# Editing a nanobody against a YCII-related domain

The target was a YCII-related domain-containing protein from Nitrososphaerota, possibly one domain of the full protein.

Target sequence: MPYFVVLLETIAGVEPTQNQRRSHLDHLASLKARGILFASGRFKDGSGGLYILEAKNIEEARSLAESDPYVKFGLRRCTVKEWDRVY

Starting nanobody (VHH): QVQLQESGGGLVQPGGSLRLSCSASGSISNFKVLGWYRQALGKQRELVANIASDGDTMYIDSVKGRFTISRDNAKNMVYLQMNSLKPEDTAVYFCNAYSYSIRRGPYEKLYWGQGTQVTVSS

Co-folded model of the target and the binder:
Amino acid sequence: MPYFVVLLETIAGVEPTQNQRRSHLDHLASLKARGILFASGRFKDGSGGLYILEAKNIEEARSLAESDPYVKFGLRRCTVKEWDRVY
Amino acid sequence: QVQLQESGGGLVQPGGSLRLSCSASGSISNFKVLGWYRQALGKQRELVANIASDGDTMYIDSVKGRFTISRDNAKNMVYLQMNSLKPEDTAVYFCNAYSYSIRRGPYEKLYWGQGTQVTVSS
């Protein structure tokens, strides 16, 4: 199963509320329960975070990323890249 | 490229209502998110409400149940119905439109209106 990085970066002047952050965490918990969330974390410098998906192809990974409330509501800049996991 | 213009602000008593309108110079169906922000005197601009392209809405807690965001794609309009207004709702309200392509990396378009003043006072 291919791996995909979903990179989420902060947008100047745009801050998620606590309820929006909870909705994002619920999205991640749903992906984990489905066995397709490989890893997730925030950057220590506050610039954003990333999570890593197992998906069939890039189109599925993009669809999953776009269902994230952070992406859906324009609260983070989103980039999706296929990731060749070596270790 | 796209210009946003707010209207409908004004002076209103506590408990009153106002409807803000935001007119776009182009089609709003292309924007991922449309929203309303507000900035009170001496404070930073804060989110009030967003509406996504699928019609789902999100509100900050202080306005939930009192404010309703909506969109009319045919008329290129975004609305904010504000009910049960309180003095703490006094601010300049800004319409916002966000277009972003996840497929091309960080190519984004973020547009702001000029703002409309809402004053809630006895």

Residues are numbered sequentially along each chain, not by an antibody scheme. All structures and binding outcomes here were computed, and none was measured.

The target site combined helices, a strand and loops. Its helical K72 and F73 faced the binder's CDR2, with CDR1 also reaching F73. The binder's CDR3 covered target I11 and G74 in loops, R77, C78 and V80 on the strand, and a charged helical patch of E59, R62 and E66. Each candidate was made from the best design so far, called the parent, and compared with it.

## Candidate 1: Y98→R and E108→R

With Y98→R and E108→R in CDR3, predicted binding was far weaker. In the parent, Y98 lay against target I11 and G74, and E108 formed a salt bridge with target R77. The candidate could not be placed reliably. Repulsion from target R77 and loss of the aromatic ring were both plausible causes, and neither edit was kept.

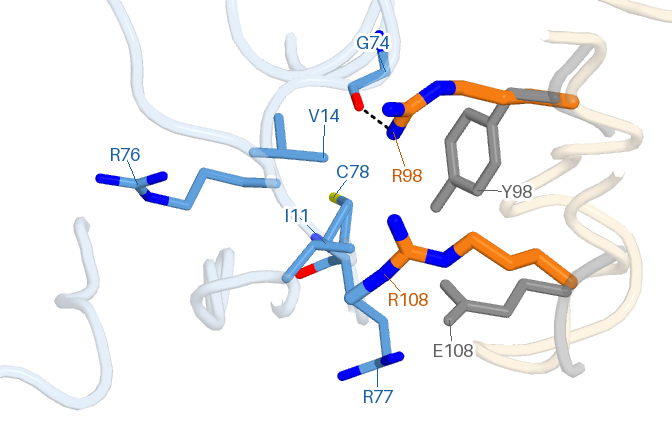
Y98→R and E108→R near target I11, G74 and R77, with old side chains gray, new ones orange and target residues blue. Only one of the repeated predictions is pictured each time, with dashes for its possible hydrogen bonds; only those that persist from model to model count as bonds in the text.

## Candidate 2: A52→M and Y98→W

A52→M in CDR2 and Y98→W in CDR3 made the modelled interaction much weaker. The small A52 had sat against target K72 and F73. Both replacements added bulk, which suggested crowding, but there was no dependable structure to check. The parent stayed.

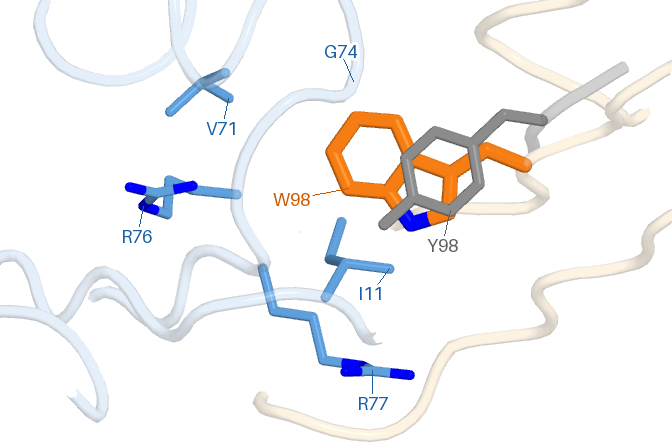
Y98→W beside target I11, G74 and R77.

## Candidate 3: T57→M and M58→L

The CDR2 edits T57→M and M58→L gave stronger predicted binding and a new parent. Position 57 only grazed target F73 before and after, while L58 kept methionine's contacts with target Q20 and F73. Leucine is less flexible and may have fitted there at lower cost, though the unchanged contacts did not explain the gain.

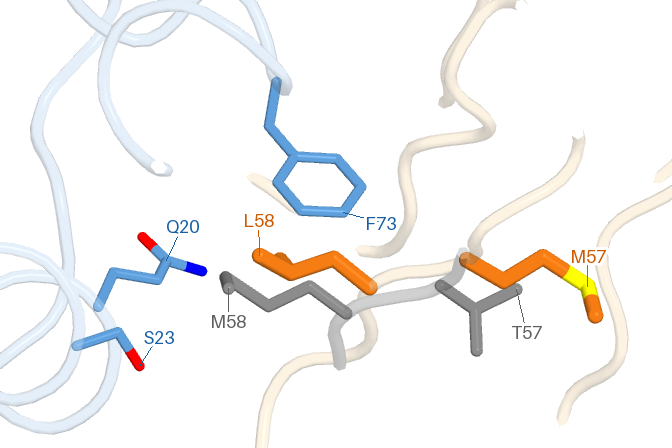
M58→L and T57→M with target Q20, S23 and F73.

## Candidate 4: D56→N and L110→I

The modelled interaction got weaker with D56→N in CDR2 and L110→I in CDR3, so both were dropped. Neutral N56 still touched target K72 and F73 but lost the salt bridge to K72. I110 reached target I11 and R77, where leucine had only brushed I11, and binder Y98 gained a hydrogen bond to the backbone of target R76. The lost charge pair probably outweighed these additions.

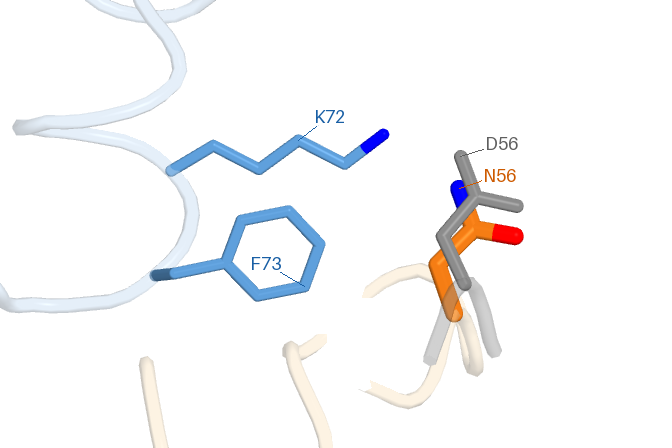
D56→N beside target K72 and F73.

## Candidate 5: K32→H and A52→Y

K32→H in CDR1 and A52→Y in CDR2 left predicted binding far weaker, and the parent stood. No trustworthy complex emerged. Histidine, being mostly neutral, would poorly replace K32 in its salt bridge with target E66, and tyrosine may have been too large for alanine's place against target K72 and F73.

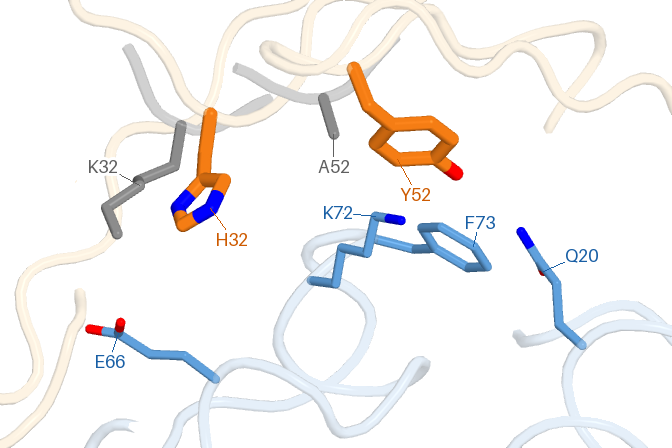
A52→Y and K32→H with target E66, K72 and F73.

## Candidate 6: A52→T and Y100→W

Predicted binding was stronger after A52→T in CDR2 and Y100→W in CDR3, and both were carried forward. Y100 had made no consistent contact, whereas tryptophan's larger ring system reached target V71. The compact T52 stayed against target F73, although its contact with target K72 was absent, as was binder D54's salt bridge to that lysine. New hydrophobic burial may have compensated, but neither edit was tested alone.

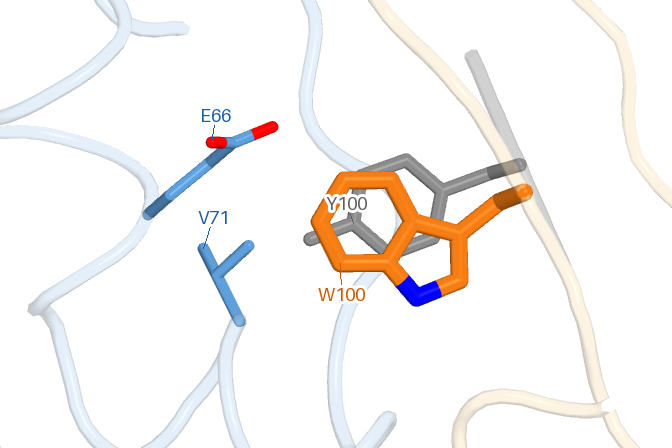
Y100→W near target E66 and V71.

## Candidate 7: W100→F and R103→K

Two conservative CDR3 edits, W100→F and R103→K, weakened the modelled interaction and were discarded. F100 still met target V71, with a smaller ring. K103 remained against target R62 but lacked arginine's salt bridges to target E59 and E66, and the backbone of binder I102 lost its hydrogen bond to target R62. Reduced aromatic surface, lost polar contacts or both could have been responsible.

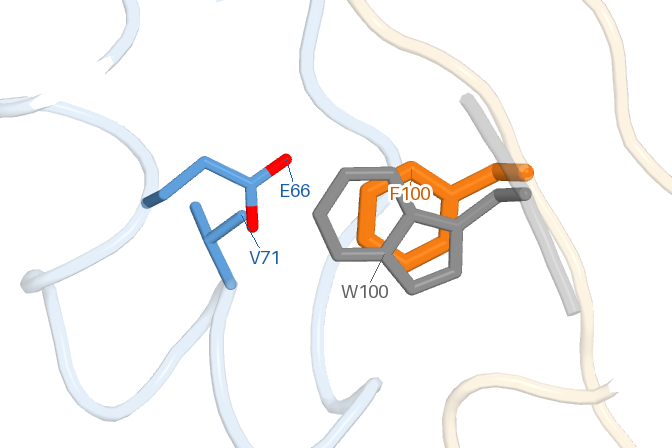
W100→F beside target E66 and V71.

## Candidate 8: I102→L and E108→D

With I102→L and E108→D in CDR3, the modelled interaction got stronger, and this candidate became the parent. Like isoleucine, L102 rested against target R62, E66 and C78 and made a backbone hydrogen bond to R62. D108 preserved the salt bridge with target R77 on a shorter side chain. The partners were the same, so a finer fit was only a possible explanation.

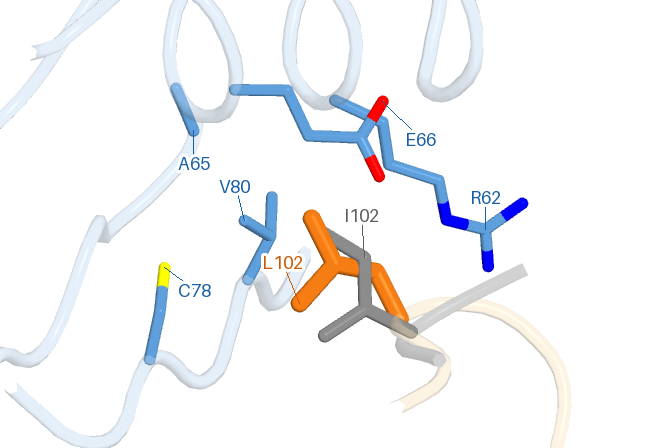
I102→L among target R62, E66, C78 and V80.

## Candidate 9: Y98→K and L102→N

Predicted binding became much weaker with Y98→K and L102→N in CDR3, and neither was retained. The edits removed the ring lying on target I11 and G74 and the hydrophobic side chain beside target C78. Polar replacements probably suited these surfaces poorly, although the binder's position was too uncertain to show new contacts.

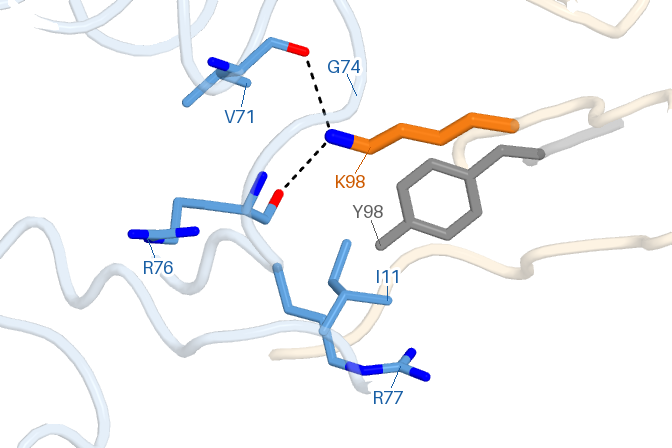
Y98→K near target I11, G74 and R77.

## Candidate 10: L58→F and W100→Y

L58→F in CDR2 and W100→Y in CDR3 produced weaker predicted binding, leaving the parent in place. F58 still met target Q20 and F73. Y100 touched target V71 and hydrogen-bonded to its backbone, but lacked tryptophan's contact with target G74.

Elsewhere, binder N50 traded its hydrogen bond to the backbone of target F73 for a packing contact, binder D56 lost touch with that phenylalanine, and binder Y37 left target V14. These shifts suggested that the edits had disturbed how the nanobody was seated.

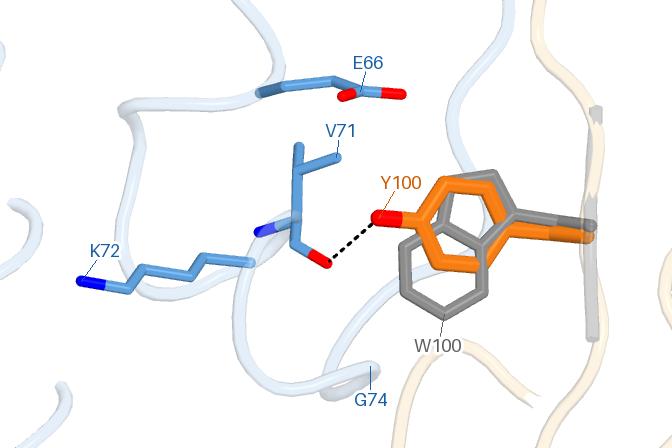
W100→Y with target E66, V71, K72 and G74.

## Candidate 11: V33→P and L58→M

After V33→P in CDR1 and L58→M in CDR2, the modelled interaction was far weaker, and both were set aside. V33 and L58 had each touched target F73, and the candidate had no reliable bound arrangement. Methionine at 58 had been compatible with the starting complex, so suspicion fell more on proline, which restricts the backbone and removes its amide hydrogen.

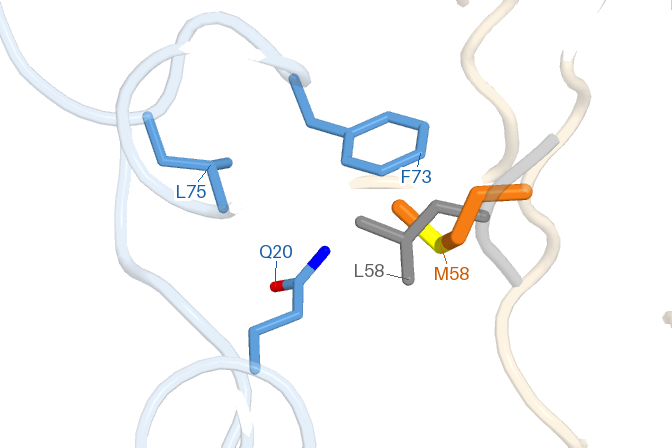
L58→M near target Q20, F73 and L75.

## Candidate 12: K32→F and L102→T

Combining K32→F in CDR1 with L102→T in CDR3 made predicted binding far weaker, so the parent remained. F32 lost lysine's salt bridge to target E66 and found no lasting contact. T102 kept the backbone hydrogen bond to target R62, touched target R62, C78 and V80, and hydrogen-bonded to target E66. That new bond apparently could not make up for the missing charge pair, the smaller hydrophobic side chain, or both.

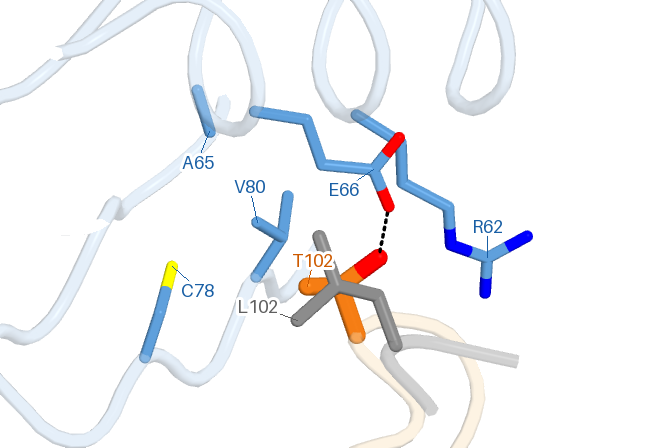
L102→T among target R62, E66, C78 and V80.

## Candidate 13: V33→M and T52→V

The modelled interaction got much weaker with V33→M in CDR1 and T52→V in CDR2, and neither went forward. In this parent both positions met target F73, and T52 also touched target K72. A longer side chain at 33 may have crowded the ring, or threonine's hydroxyl may have mattered. With no credible placement, the cause stayed open.

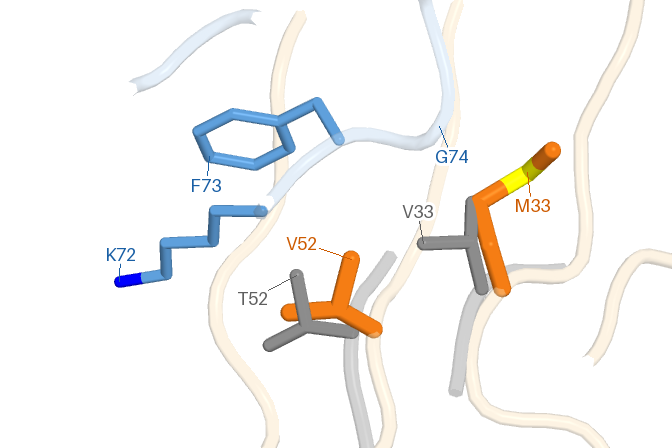
T52→V and V33→M around target K72, F73 and G74.

## Candidate 14: R103→I and L110→N

Predicted binding was about the same with R103→I and L110→N in CDR3, and the parent was kept. I103 still lay against target R62, shedding both a salt bridge to target E59 and a like-charge approach to R62, effects that may have cancelled. Position 110 remained at the fringe of target I11, and binder W100 gained a hydrogen bond to target E66.

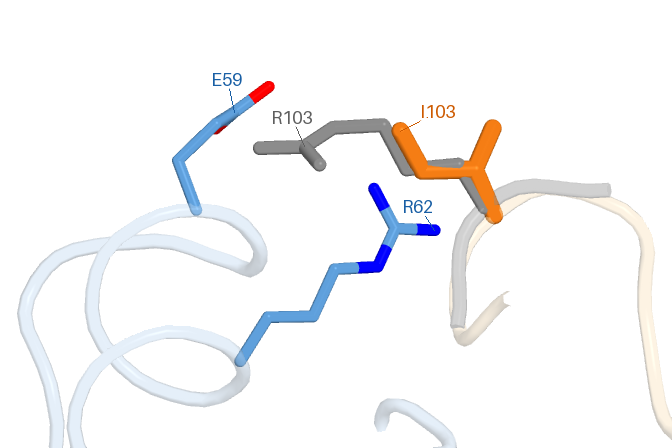
R103→I beside target E59 and R62.

## Candidate 15: M57→V and D108→Q

M57→V in CDR2 and D108→Q in CDR3 led to a weaker modelled interaction and were not adopted. Position 57 still only skimmed target F73. Q108 stayed against target R77 and hydrogen-bonded to the backbone of target C78, but the salt bridge to R77 was gone, as was the one between binder K32 and target E66. Lost charge pairing seemed the likeliest cause.

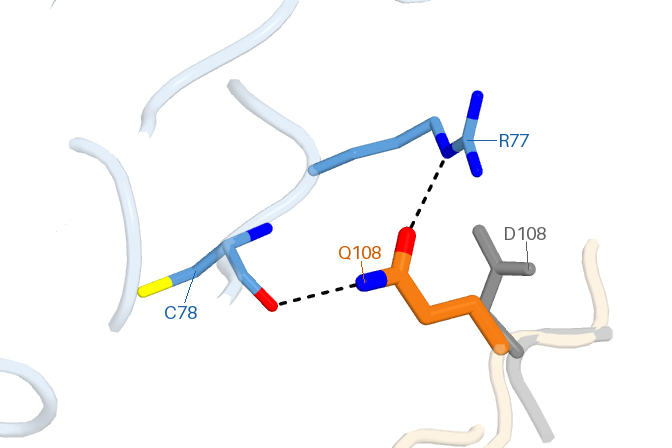
D108→Q next to target R77 and C78.

## Candidate 16: M57→T and S101→D

With M57→T restoring the original CDR2 residue and S101→D in CDR3, predicted binding was stronger, and both entered the parent. Position 57 stayed marginal to target F73, and neither residue at 101 made a persistent contact. Nearby, binder W100 gained a hydrogen bond to target E66, while binder L102 lost its backbone bond to target R62. The edited residues' contacts did not explain the gain, which may have come through loop shape.

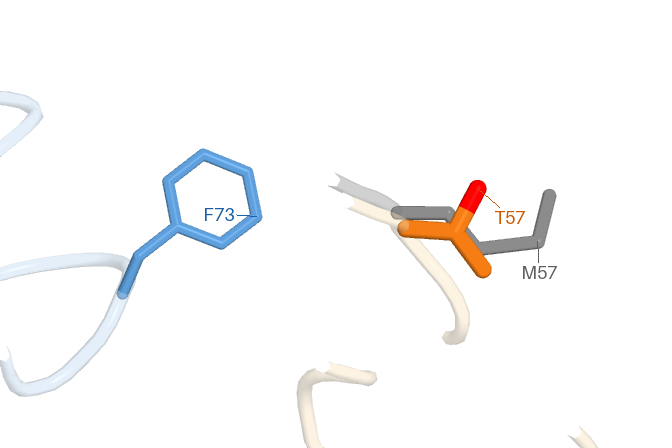
M57→T near target F73.

## Candidate 17: G55→L and P106→G

G55→L in CDR2 and P106→G in CDR3 left the modelled interaction essentially unchanged, and the parent stayed. Neither original residue had engaged the target steadily. L55 did not either, and G106 only brushed target C78 and T79, consistent with both positions being peripheral.

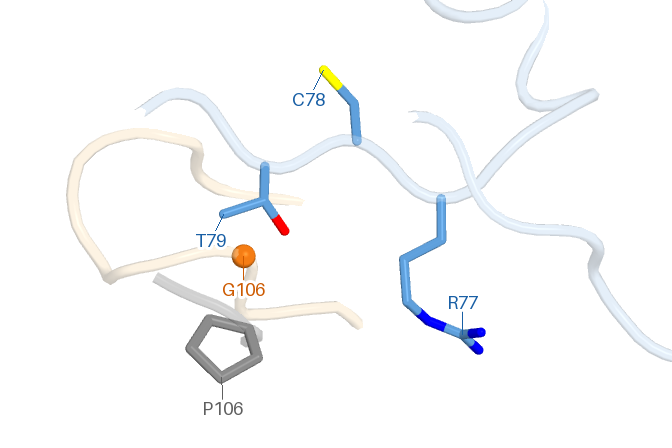
P106→G near target R77, C78 and T79.

## Candidate 18: L34→A and G105→P

Predicted binding held about level with L34→A in CDR1 and G105→P in CDR3, so neither was taken up. Position 34 had no stable target contact in either form, and P105 added only a glancing touch on target T79. The loop apparently tolerated a stiffer backbone there.

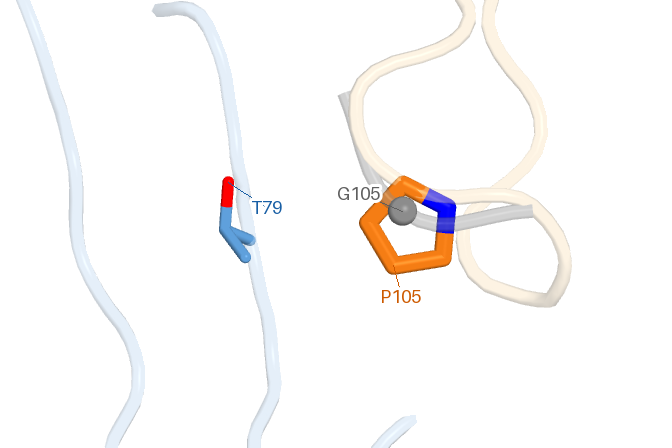
G105→P beside target T79.

## The resulting design

Candidate 16 was the best overall, with far stronger predicted binding than the start and a confidently modelled interface. It carried A52→T, M58→L, Y100→W, S101→D, I102→L and E108→D.

Final sequence: QVQLQESGGGLVQPGGSLRLSCSASGSISNFKVLGWYRQALGKQRELVANITSDGDTLYIDSVKGRFTISRDNAKNMVYLQMNSLKPEDTAVYFCNAYSWDLRRGPYDKLYWGQGTQVTVSS

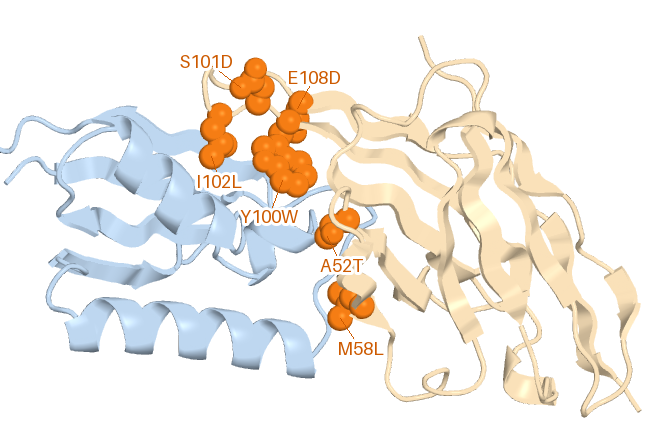
The whole final complex, with the target pale blue, the binder pale orange and side chains that differ from the start as orange spheres.

## What this target wants from a binder

Because edits came in pairs, preferences at single positions are inferences. Around target F73, the predictions favored compact side chains at binder V33 and T52, with leucine at 58. In CDR3 they favored tyrosine at 98 against target I11 and G74, tryptophan at 100 over target V71 and G74, and leucine at 102 against target R62, E66 and C78. Aspartate at 101 accompanied a gain without a direct contact.

The predictions also favored complementary charges: binder K32 with target E66, binder D56 with target K72, and an acid at binder 108, preferably aspartate, with target R77. Binder positions 34, 55, 103, 105, 106 and 110 each accepted a replacement with little net change.

The changes to avoid, by these predictions, were bulky residues at 52, proline or methionine at 33, basic residues or tryptophan at 98, smaller rings at 100 and polar residues at 102. Every candidate that removed the charge at 32, 56 or 108 had weaker predicted binding, even when it gained a hydrogen bond.